Designing a minibinder against a DUF402 domain-containing protein

A tryptophan sits in a loop of the target, its broad indole ring part of a site that also takes in strands, other loops and a helical surface. The target is a DUF402 domain-containing protein from the Terrabacteria group, and the sequence here may be just one domain of it.

Target sequence: MNDIKVGDRLEIHCYKHNGKLHRQWDEAVVLEIKDDYIVFGNNKTTVVDSDGRVWKTKEPAIMFFYKDRWFNIIGQLKDYGIYFYCNIATPYIIDEKVIKYIDYDLDLRVFPNGSFKILDRMEYRYHKKQMHYSSRLDFILKYELGNLIDMVRTKEAPFNKKTIEMYHQKYVELVENNKK

Starting binder, 73 residues: MKKKILKILLRIFKFALKEYLGIKTSKNSTDEEKEKAIKLFNEFIDILASLIKELVDENNGDSFFIIIFKKIS

In silico complex, binder last:
Amino acid sequence: MNDIKVGDRLEIHCYKHNGKLHRQWDEAVVLEIKDDYIVFGNNKTTVVDSDGRVWKTKEPAIMFFYKDRWFNIIGQLKDYGIYFYCNIATPYIIDEKVIKYIDYDLDLRVFPNGSFKILDRMEYRYHKKQMHYSSRLDFILKYELGNLIDMVRTKEAPFNKKTIEMYHQKYVELVENNKK
Amino acid sequence: MKKKILKILLRIFKFALKEYLGIKTSKNSTDEEKEKAIKLFNEFIDILASLIKELVDENNGDSFFIIIFKKIS
Repeated sequence: MNDIKVGDRLEIHCYKHNGKLHRQWDEAVVLEIKDDYIVFGNNKTTVVDSDGRVWKTKEPAIMFFYKDRWFNIIGQLKDYGIYFYCNIATPYIIDEKVIKYIDYDLDLRVFPNGSFKILDRMEYRYHKKQMHYSSRLDFILKYELGNLIDMVRTKEAPFNKKTIEMYHQKYVELVENNKK
Repeated sequence: MKKKILKILLRIFKFALKEYLGIKTSKNSTDEEKEKAIKLFNEFIDILASLIKELVDENNGDSFFIIIFKKIS
């Protein structure tokens, strides 16, 4: 069924609950395909926002997209260490070399020292009201946020420096090989 | 067994997600089709949530089957 392989380049399309396209990234390079998730990498990637703005990302990112979980995890290699941005979102699908998911507003920011903060609670409350998130959807999202926090607290992969550095090295090797 | 049922439901949900996004982004979809797509999508969310809740409760193996039997009866 999966016709993607390590080294393939996909796009990422992020939607909101009402089906509107929220954000696009033009590149995600497949680093590894596992039973539970796929690992991607990108760097200086073109992003298109919902308002039409176009910009480029500044840091290398290692992204973990889960087949059966309601979050995705993005490790960013910044000057002061590795930061994680974890989005509460549907499991991903792949449609003609595009990764697609619905973002559900809530995110978890994990700092290099292992502390974390839940962000965008006000945006979540607003969208829940405006787009009529059911109480059942709200249950799934909060349940999965709790599971995500547990992974952070126990430093379960991918929430460790060694994992992110390994995949970043793999990303660099793949990009260098493609230049030859 | 319940983990296998959850995985099957998630695959069906992913199919529904793909259809929903396809309909919502299509210029040719009618407002009626878009409304049906949202409704179906929410119904799959409700089914998934019910199963997840049963799995979380630990003592509810029979509870999941009872819910399914009531819906099909």

All structures and binding effects here are computed rather than measured, so they may be mistaken.

In the starting model, the binder's first helix sets Phe13 against the target's Trp70 and Thr90, and Leu17 against the target's Ile93 and Ile102. Farther along, it meets the target's Tyr15 and the loop from His17 to Gly19. The binder's second helix lies along the target's helical surface from Arg136 to Tyr143. Each variant makes one substitution in the binder and is compared with the incumbent, the best design so far.

1. What does K24R do, exchanging one positive side chain for another in the first helix? Result: The variant comes out ahead in the prediction and becomes the incumbent. Like the lysine before it, Arg24 hydrogen-bonds to the backbone of the target's Asn18 and rests against Gly19. Arginine offers more hydrogen-bond donors, but the unchanged contacts do not explain the gain.

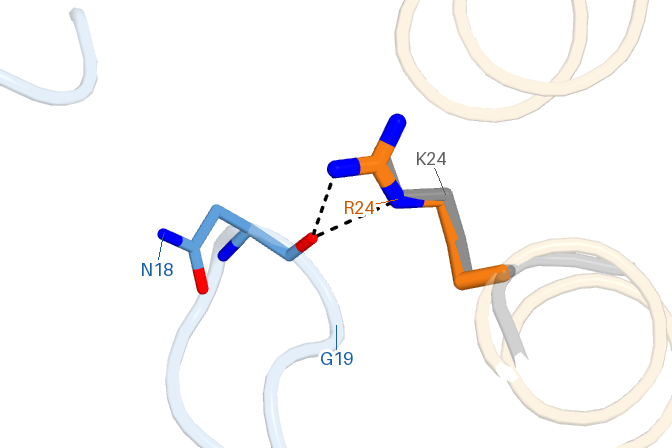
K24R beside the target's Asn18 and Gly19, with the old side chain gray, the new one orange and target residues blue. Throughout, dashed lines are the polar contacts of just the one model drawn; the text follows the consensus of the predictions, so the two can differ.

2. How does the third helix respond to the small, polar serine of I66S? Result: The substitution is predicted to be neutral, and the incumbent stays. Ile66 touches the target's Asn147, whereas serine finds no lasting partner, which suggests that this contact contributes little.

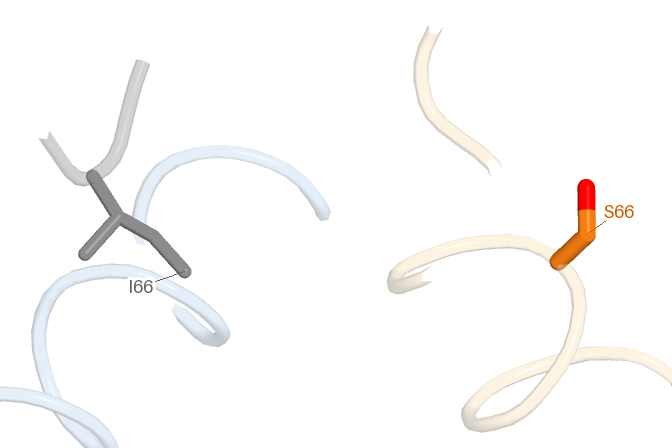
I66S, with the old binder overlaid on the new pose and no target residue near enough to draw.

3. What happens when I52M puts a flexible, unbranched chain in the second helix? Result: The modelled interface holds about level, so Ile52 is kept. Isoleucine meets the target's Phe139 and Ile140, while methionine retains only Ile140. The binder's Phe65 picks up the contact with target Phe139, perhaps making up the difference.

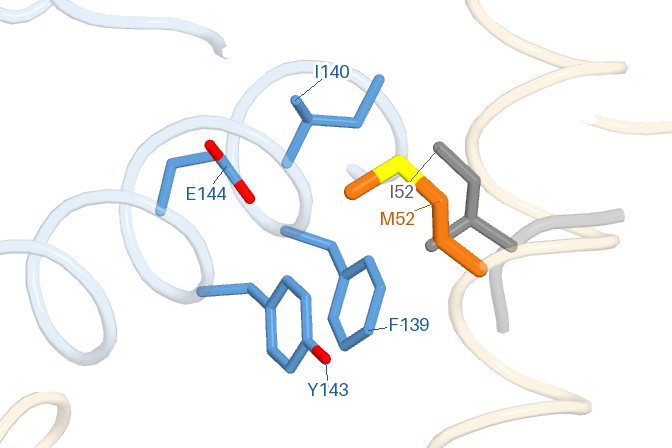
I52M among the target's Phe139, Ile140, Tyr143 and Glu144.

4. Does it matter if F65L removes an aromatic ring from the third helix? Result: The prediction hardly changes, and the incumbent stands. Phe65 lies against the target's Tyr143 and Glu144, with a hydrogen bond from its own backbone to that tyrosine. Leucine touches the target's Gly146 instead, an arrangement that apparently serves about as well.

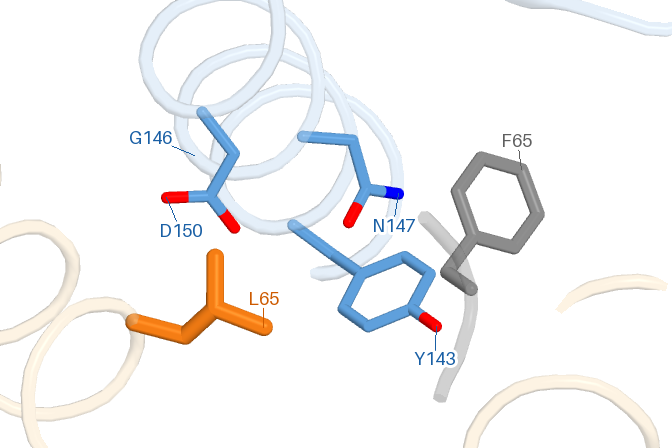
F65L near the target's Tyr143, Gly146, Asn147 and Asp150, with the old binder overlaid on the new pose.

5. How does F13E fare, placing a carboxylate beside the target's tryptophan? Result: The modelled interface deteriorates sharply, and Phe13 stays. Its ring lies against the target's Trp70 and Thr90. Glutamate touches Trp70 and Pro91 and even hydrogen-bonds to the tryptophan, but the Thr90 contact goes, as does the salt bridge from binder Lys18 to target Asp95. A hydrogen bond probably cannot repay the loss of aromatic packing.

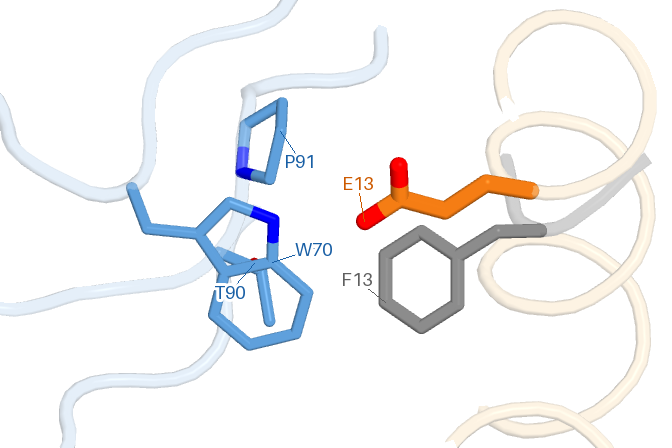
F13E with the target's Trp70, Thr90 and Pro91.

6. What comes of I66N, which replaces a hydrocarbon side chain with an amide? Result: This variant is neither ahead nor behind in the prediction and is set aside. The isoleucine's contact with target Asn147 disappears, and asparagine, though able to donate and accept hydrogen bonds, forms nothing persistent with the target.

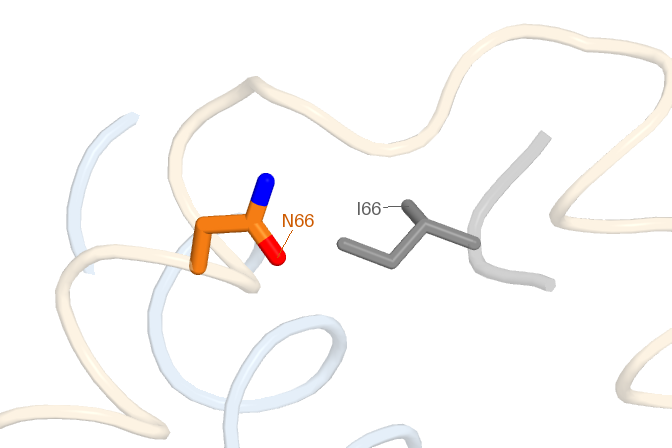
I66N, with the old binder superimposed on the new pose and no target residue within drawing range.

7. How does the target's loop receive an aromatic ring from R24Y? Result: The substitution is predicted to be deleterious, so Arg24 remains. Tyrosine rests against the target's Asn18 and Gly19 without arginine's hydrogen bond to the Asn18 backbone. Hydrogen bonds from the binder's Tyr20, Asn42 and Asp46 to the target's Gly19, His17 and Ser134, respectively, also vanish, although the third helix gains some packing. The cost may lie in this wider disturbance.

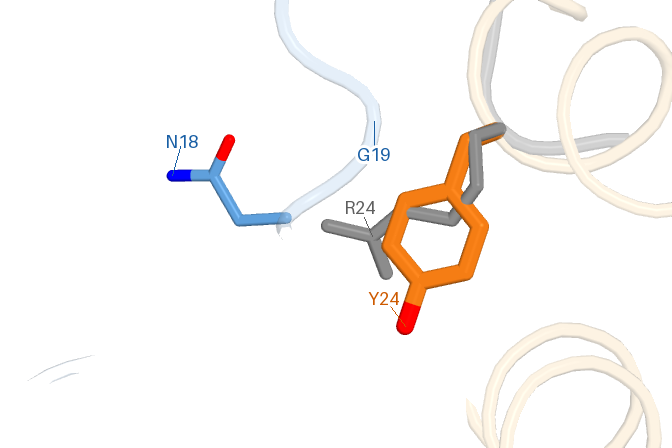
R24Y next to the target's Asn18 and Gly19.

8. What follows from F69M, near the binder's C-terminus? Result: The predicted effect is neutral, and the incumbent is unchanged. Phe69 contacts the target's Asp68 and Arg69, while methionine meets the target's Lys142, as does the binder's Ile72. The hydrogen bond from binder Asp46 to target Ser134 is lost, and the gains and losses seem to balance.

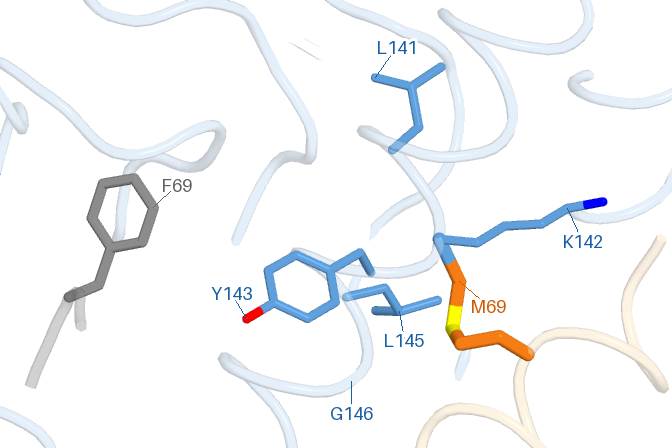
F69M near the target's Leu141, Lys142, Tyr143, Leu145 and Gly146, with the old binder overlaid on the new pose.

9. Does the nonpolar chain of I66M behave differently from serine and asparagine? Result: The modelled interface again rates about the same, and Ile66 stays. Methionine also gives up target Asn147 without settling on another partner. Elsewhere, binder Lys7 forms a salt bridge with target Asp68, and binder Phe64 reaches target Ile149 and Asp150, to no net advantage.

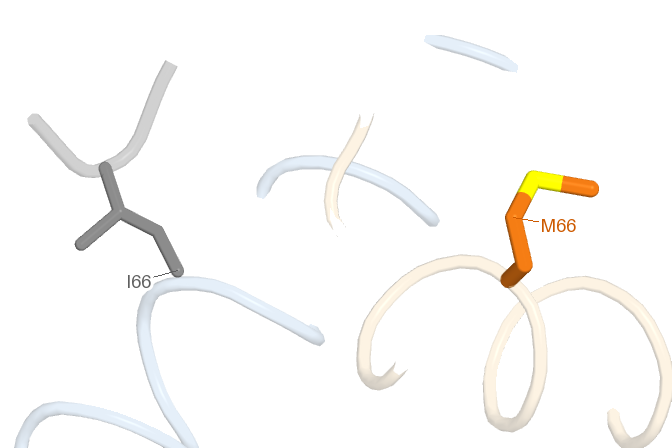
I66M, with the old binder placed on the new pose and no target residue close enough to show.

10. What if F13M offers the target's tryptophan a flexible, hydrophobic neighbor? Result: The variant comes out far behind in the prediction and is dropped. Methionine touches the target's Trp70 and Pro91 but loses phenylalanine's contact with Thr90. The binder shifts, its Lys14 losing a hydrogen bond to the target's Lys67 backbone and its Lys18 parting from target Asp95. Since both a charged and a nonpolar replacement fare badly, the ring's flat, rigid shape probably matters.

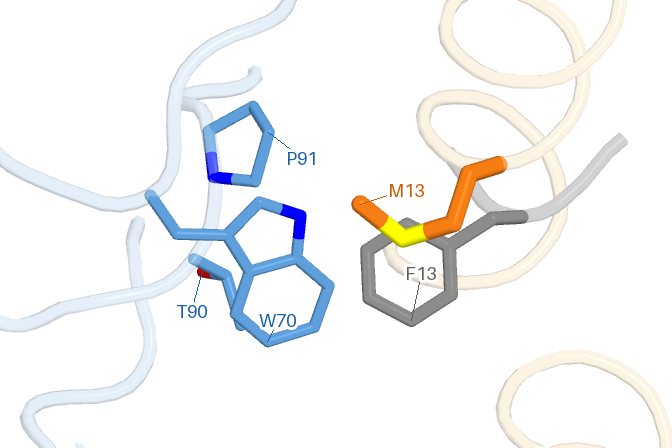
F13M beside the target's Trp70, Thr90 and Pro91.

11. What is the effect of K14L, which takes a charge off the first helix? Result: It is predicted to be neutral, leaving Lys14 in place. Lysine hydrogen-bonds to the backbone of the target's Lys67 and Tyr92 and leans on Ile93. Leucine cannot make those bonds but nestles against the target's Lys67, Pro91 and Ile93. That packing may compensate, along with new salt bridges from binder Lys7 and Arg11 to target Asp36.

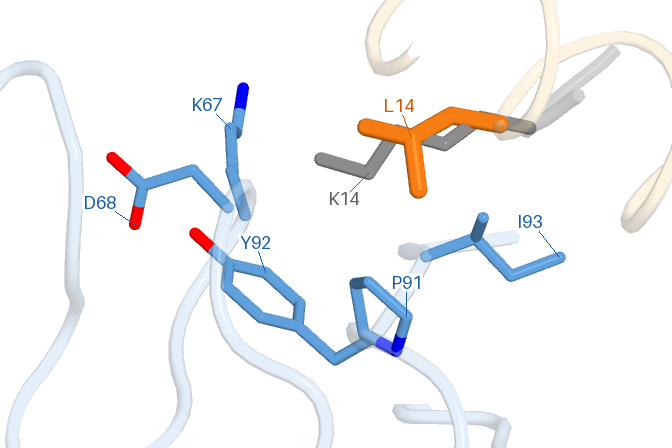
K14L with the target's Lys67, Asp68, Pro91, Tyr92 and Ile93.

12. And K14N, with a short polar side chain at the same position? Result: The modelled interface deteriorates, and the incumbent keeps its lysine. Asparagine still touches target Ile93, but has neither lysine's hydrogen bonds to the target backbone nor leucine's broader packing. The binder's Tyr20 also loses hold of target Gly19. A reasonable inference is that position 14 needs either reach or nonpolar bulk.

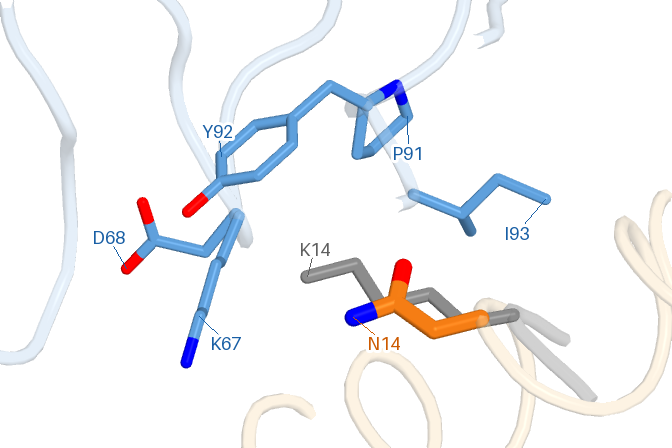
K14N with the target's Lys67, Asp68, Pro91, Tyr92 and Ile93.

13. Does moving a side-chain branch, as I52L does, make a difference? Result: The variant runs level with the incumbent in the prediction and is not adopted. Leucine keeps the target's Phe139 and trades Ile140 for Tyr143. The binder's third helix gains contacts, while its Asn42 loses a hydrogen bond to target His17. Together with I52M, this suggests that the patch accepts several hydrophobic shapes.

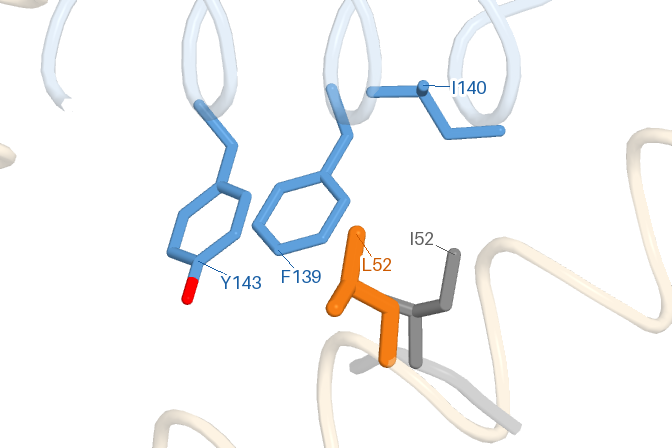
I52L against the target's Phe139, Ile140 and Tyr143.

14. What happens when L48N makes another neighbor of the target's tryptophan polar? Result: The substitution is predicted to be neutral, and Leu48 is retained. Leucine touches target Trp70, whereas asparagine has no consistent contact with the target. Two binder residues can evidently share a partner yet differ greatly in importance, as positions 13 and 48 appear to do.

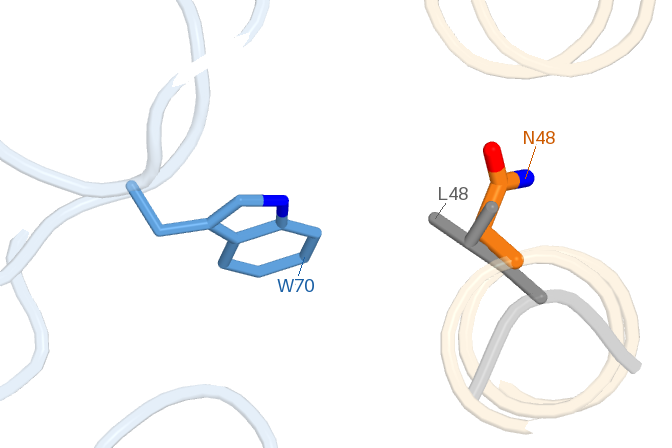
L48N near the target's Trp70.

15. How does R24I fare, with a branched hydrocarbon facing the target's loop? Result: The modelled interface neither improves nor deteriorates appreciably, so Arg24 stays. Isoleucine keeps the contact with target Gly19 but lacks the hydrogen bond to target Asn18, and binder Tyr20 lets go of Gly19. Losing the Asn18 bond is therefore unlikely to explain the R24Y outcome by itself, and the contacts leave this position's preferences unclear.

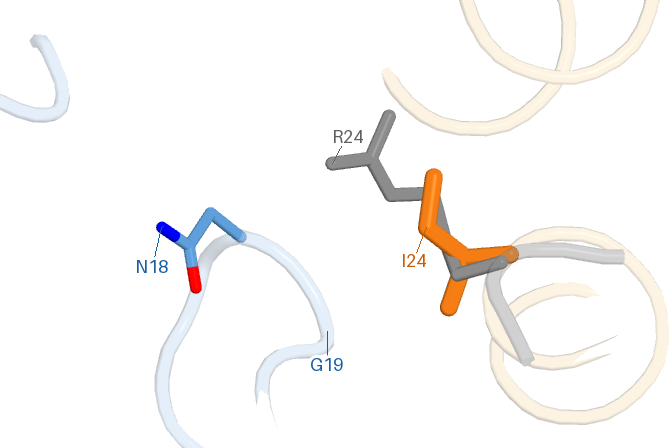
R24I beside the target's Asn18 and Gly19.

16. What does L17P do within the first helix? Result: It is predicted to be strongly deleterious and is discarded. Leu17 sits against the target's Ile93 and Ile102, and proline holds on to neither. The binder repositions and makes some new contacts, but its Phe13 leaves target Trp70 and Thr90, and its Lys14 loses the bond to target Lys67. Proline lacks the backbone amide hydrogen used in a helix, so distortion may compound the lost packing.

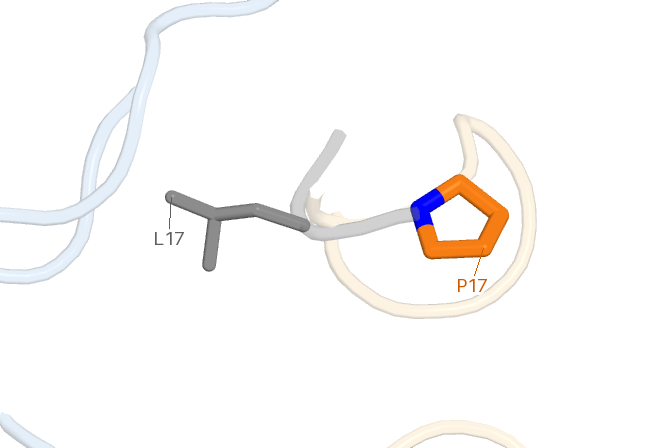
L17P, with the old binder overlaid on the new pose and no target residue near enough to draw.

17. What comes of T25E, which brings a longer, acidic side chain to the target's strands? Result: The modelled interface improves, and this variant, which also carries Arg24, becomes the incumbent. Threonine simply rests against target Tyr15. Glutamate keeps that contact, hydrogen-bonds to the tyrosine and forms a salt bridge with target Lys100, which probably outweighs the nearby like charge of target Asp95. Binder Tyr20 also gains a hydrogen bond to the target's Asn18 backbone, and binder Val56 reaches target Phe139.

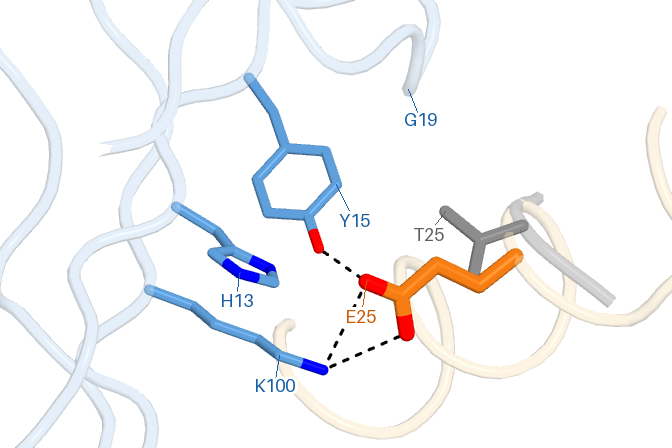
T25E among the target's His13, Tyr15, Gly19 and Lys100.

18. How does an acidic side chain fare in the third helix, with F69D? Result: The prediction puts the variant about even with the incumbent, which keeps Phe69. The ring touches target Asp68, while aspartate brings a like charge close to it. Repulsion might be expected, but this end of the binder may be mobile or exposed enough to tolerate it.

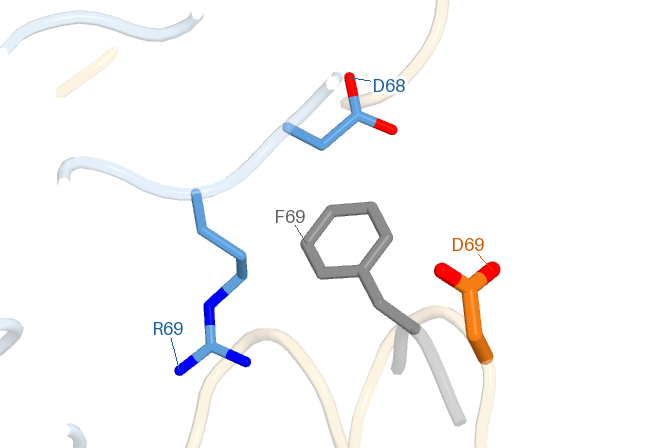
F69D near the target's Asp68 and Arg69.

The best design overall carries K24R and T25E. It comes out ahead of the starting binder in the prediction, and its interface is modelled with confidence.

Final sequence: MKKKILKILLRIFKFALKEYLGIRESKNSTDEEKEKAIKLFNEFIDILASLIKELVDENNGDSFFIIIFKKIS

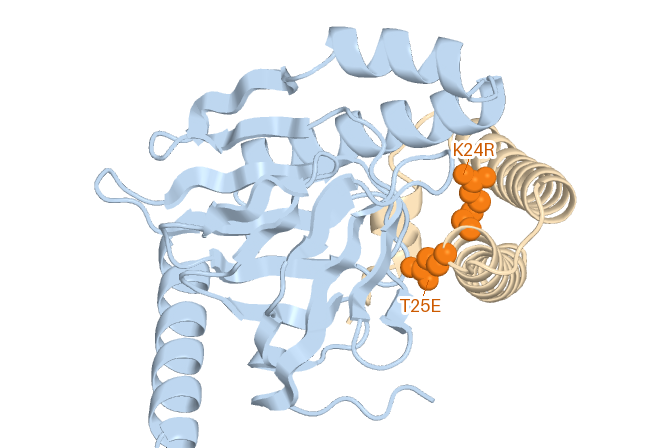
The final complex, with the target pale blue, the binder pale orange and the side chains changed by K24R and T25E as orange spheres.

The predictions favor a binder anchored by its first helix. They call for a phenylalanine ring at position 13, against the target's Trp70 and Thr90, and leucine at 17, against the target's Ile93 and Ile102, although proline is the only alternative tried there. Position 14 suits either a lysine that reaches the target backbone or a leucine that packs broadly. Arginine is favored over lysine at 24, with isoleucine about as good as arginine, and glutamate is favored at 25, where it engages the target's Tyr15 and Lys100.

The binder's second helix covers the hydrophobic patch around the target's Phe139 and Ile140, where isoleucine, leucine and methionine serve similarly at position 52. Binder positions 48, 65, 66 and 69 are indifferent to the substitutions tried. What the predictions disfavor most is replacing the ring at 13 or putting proline at 17, followed by asparagine at 14 and tyrosine at 24.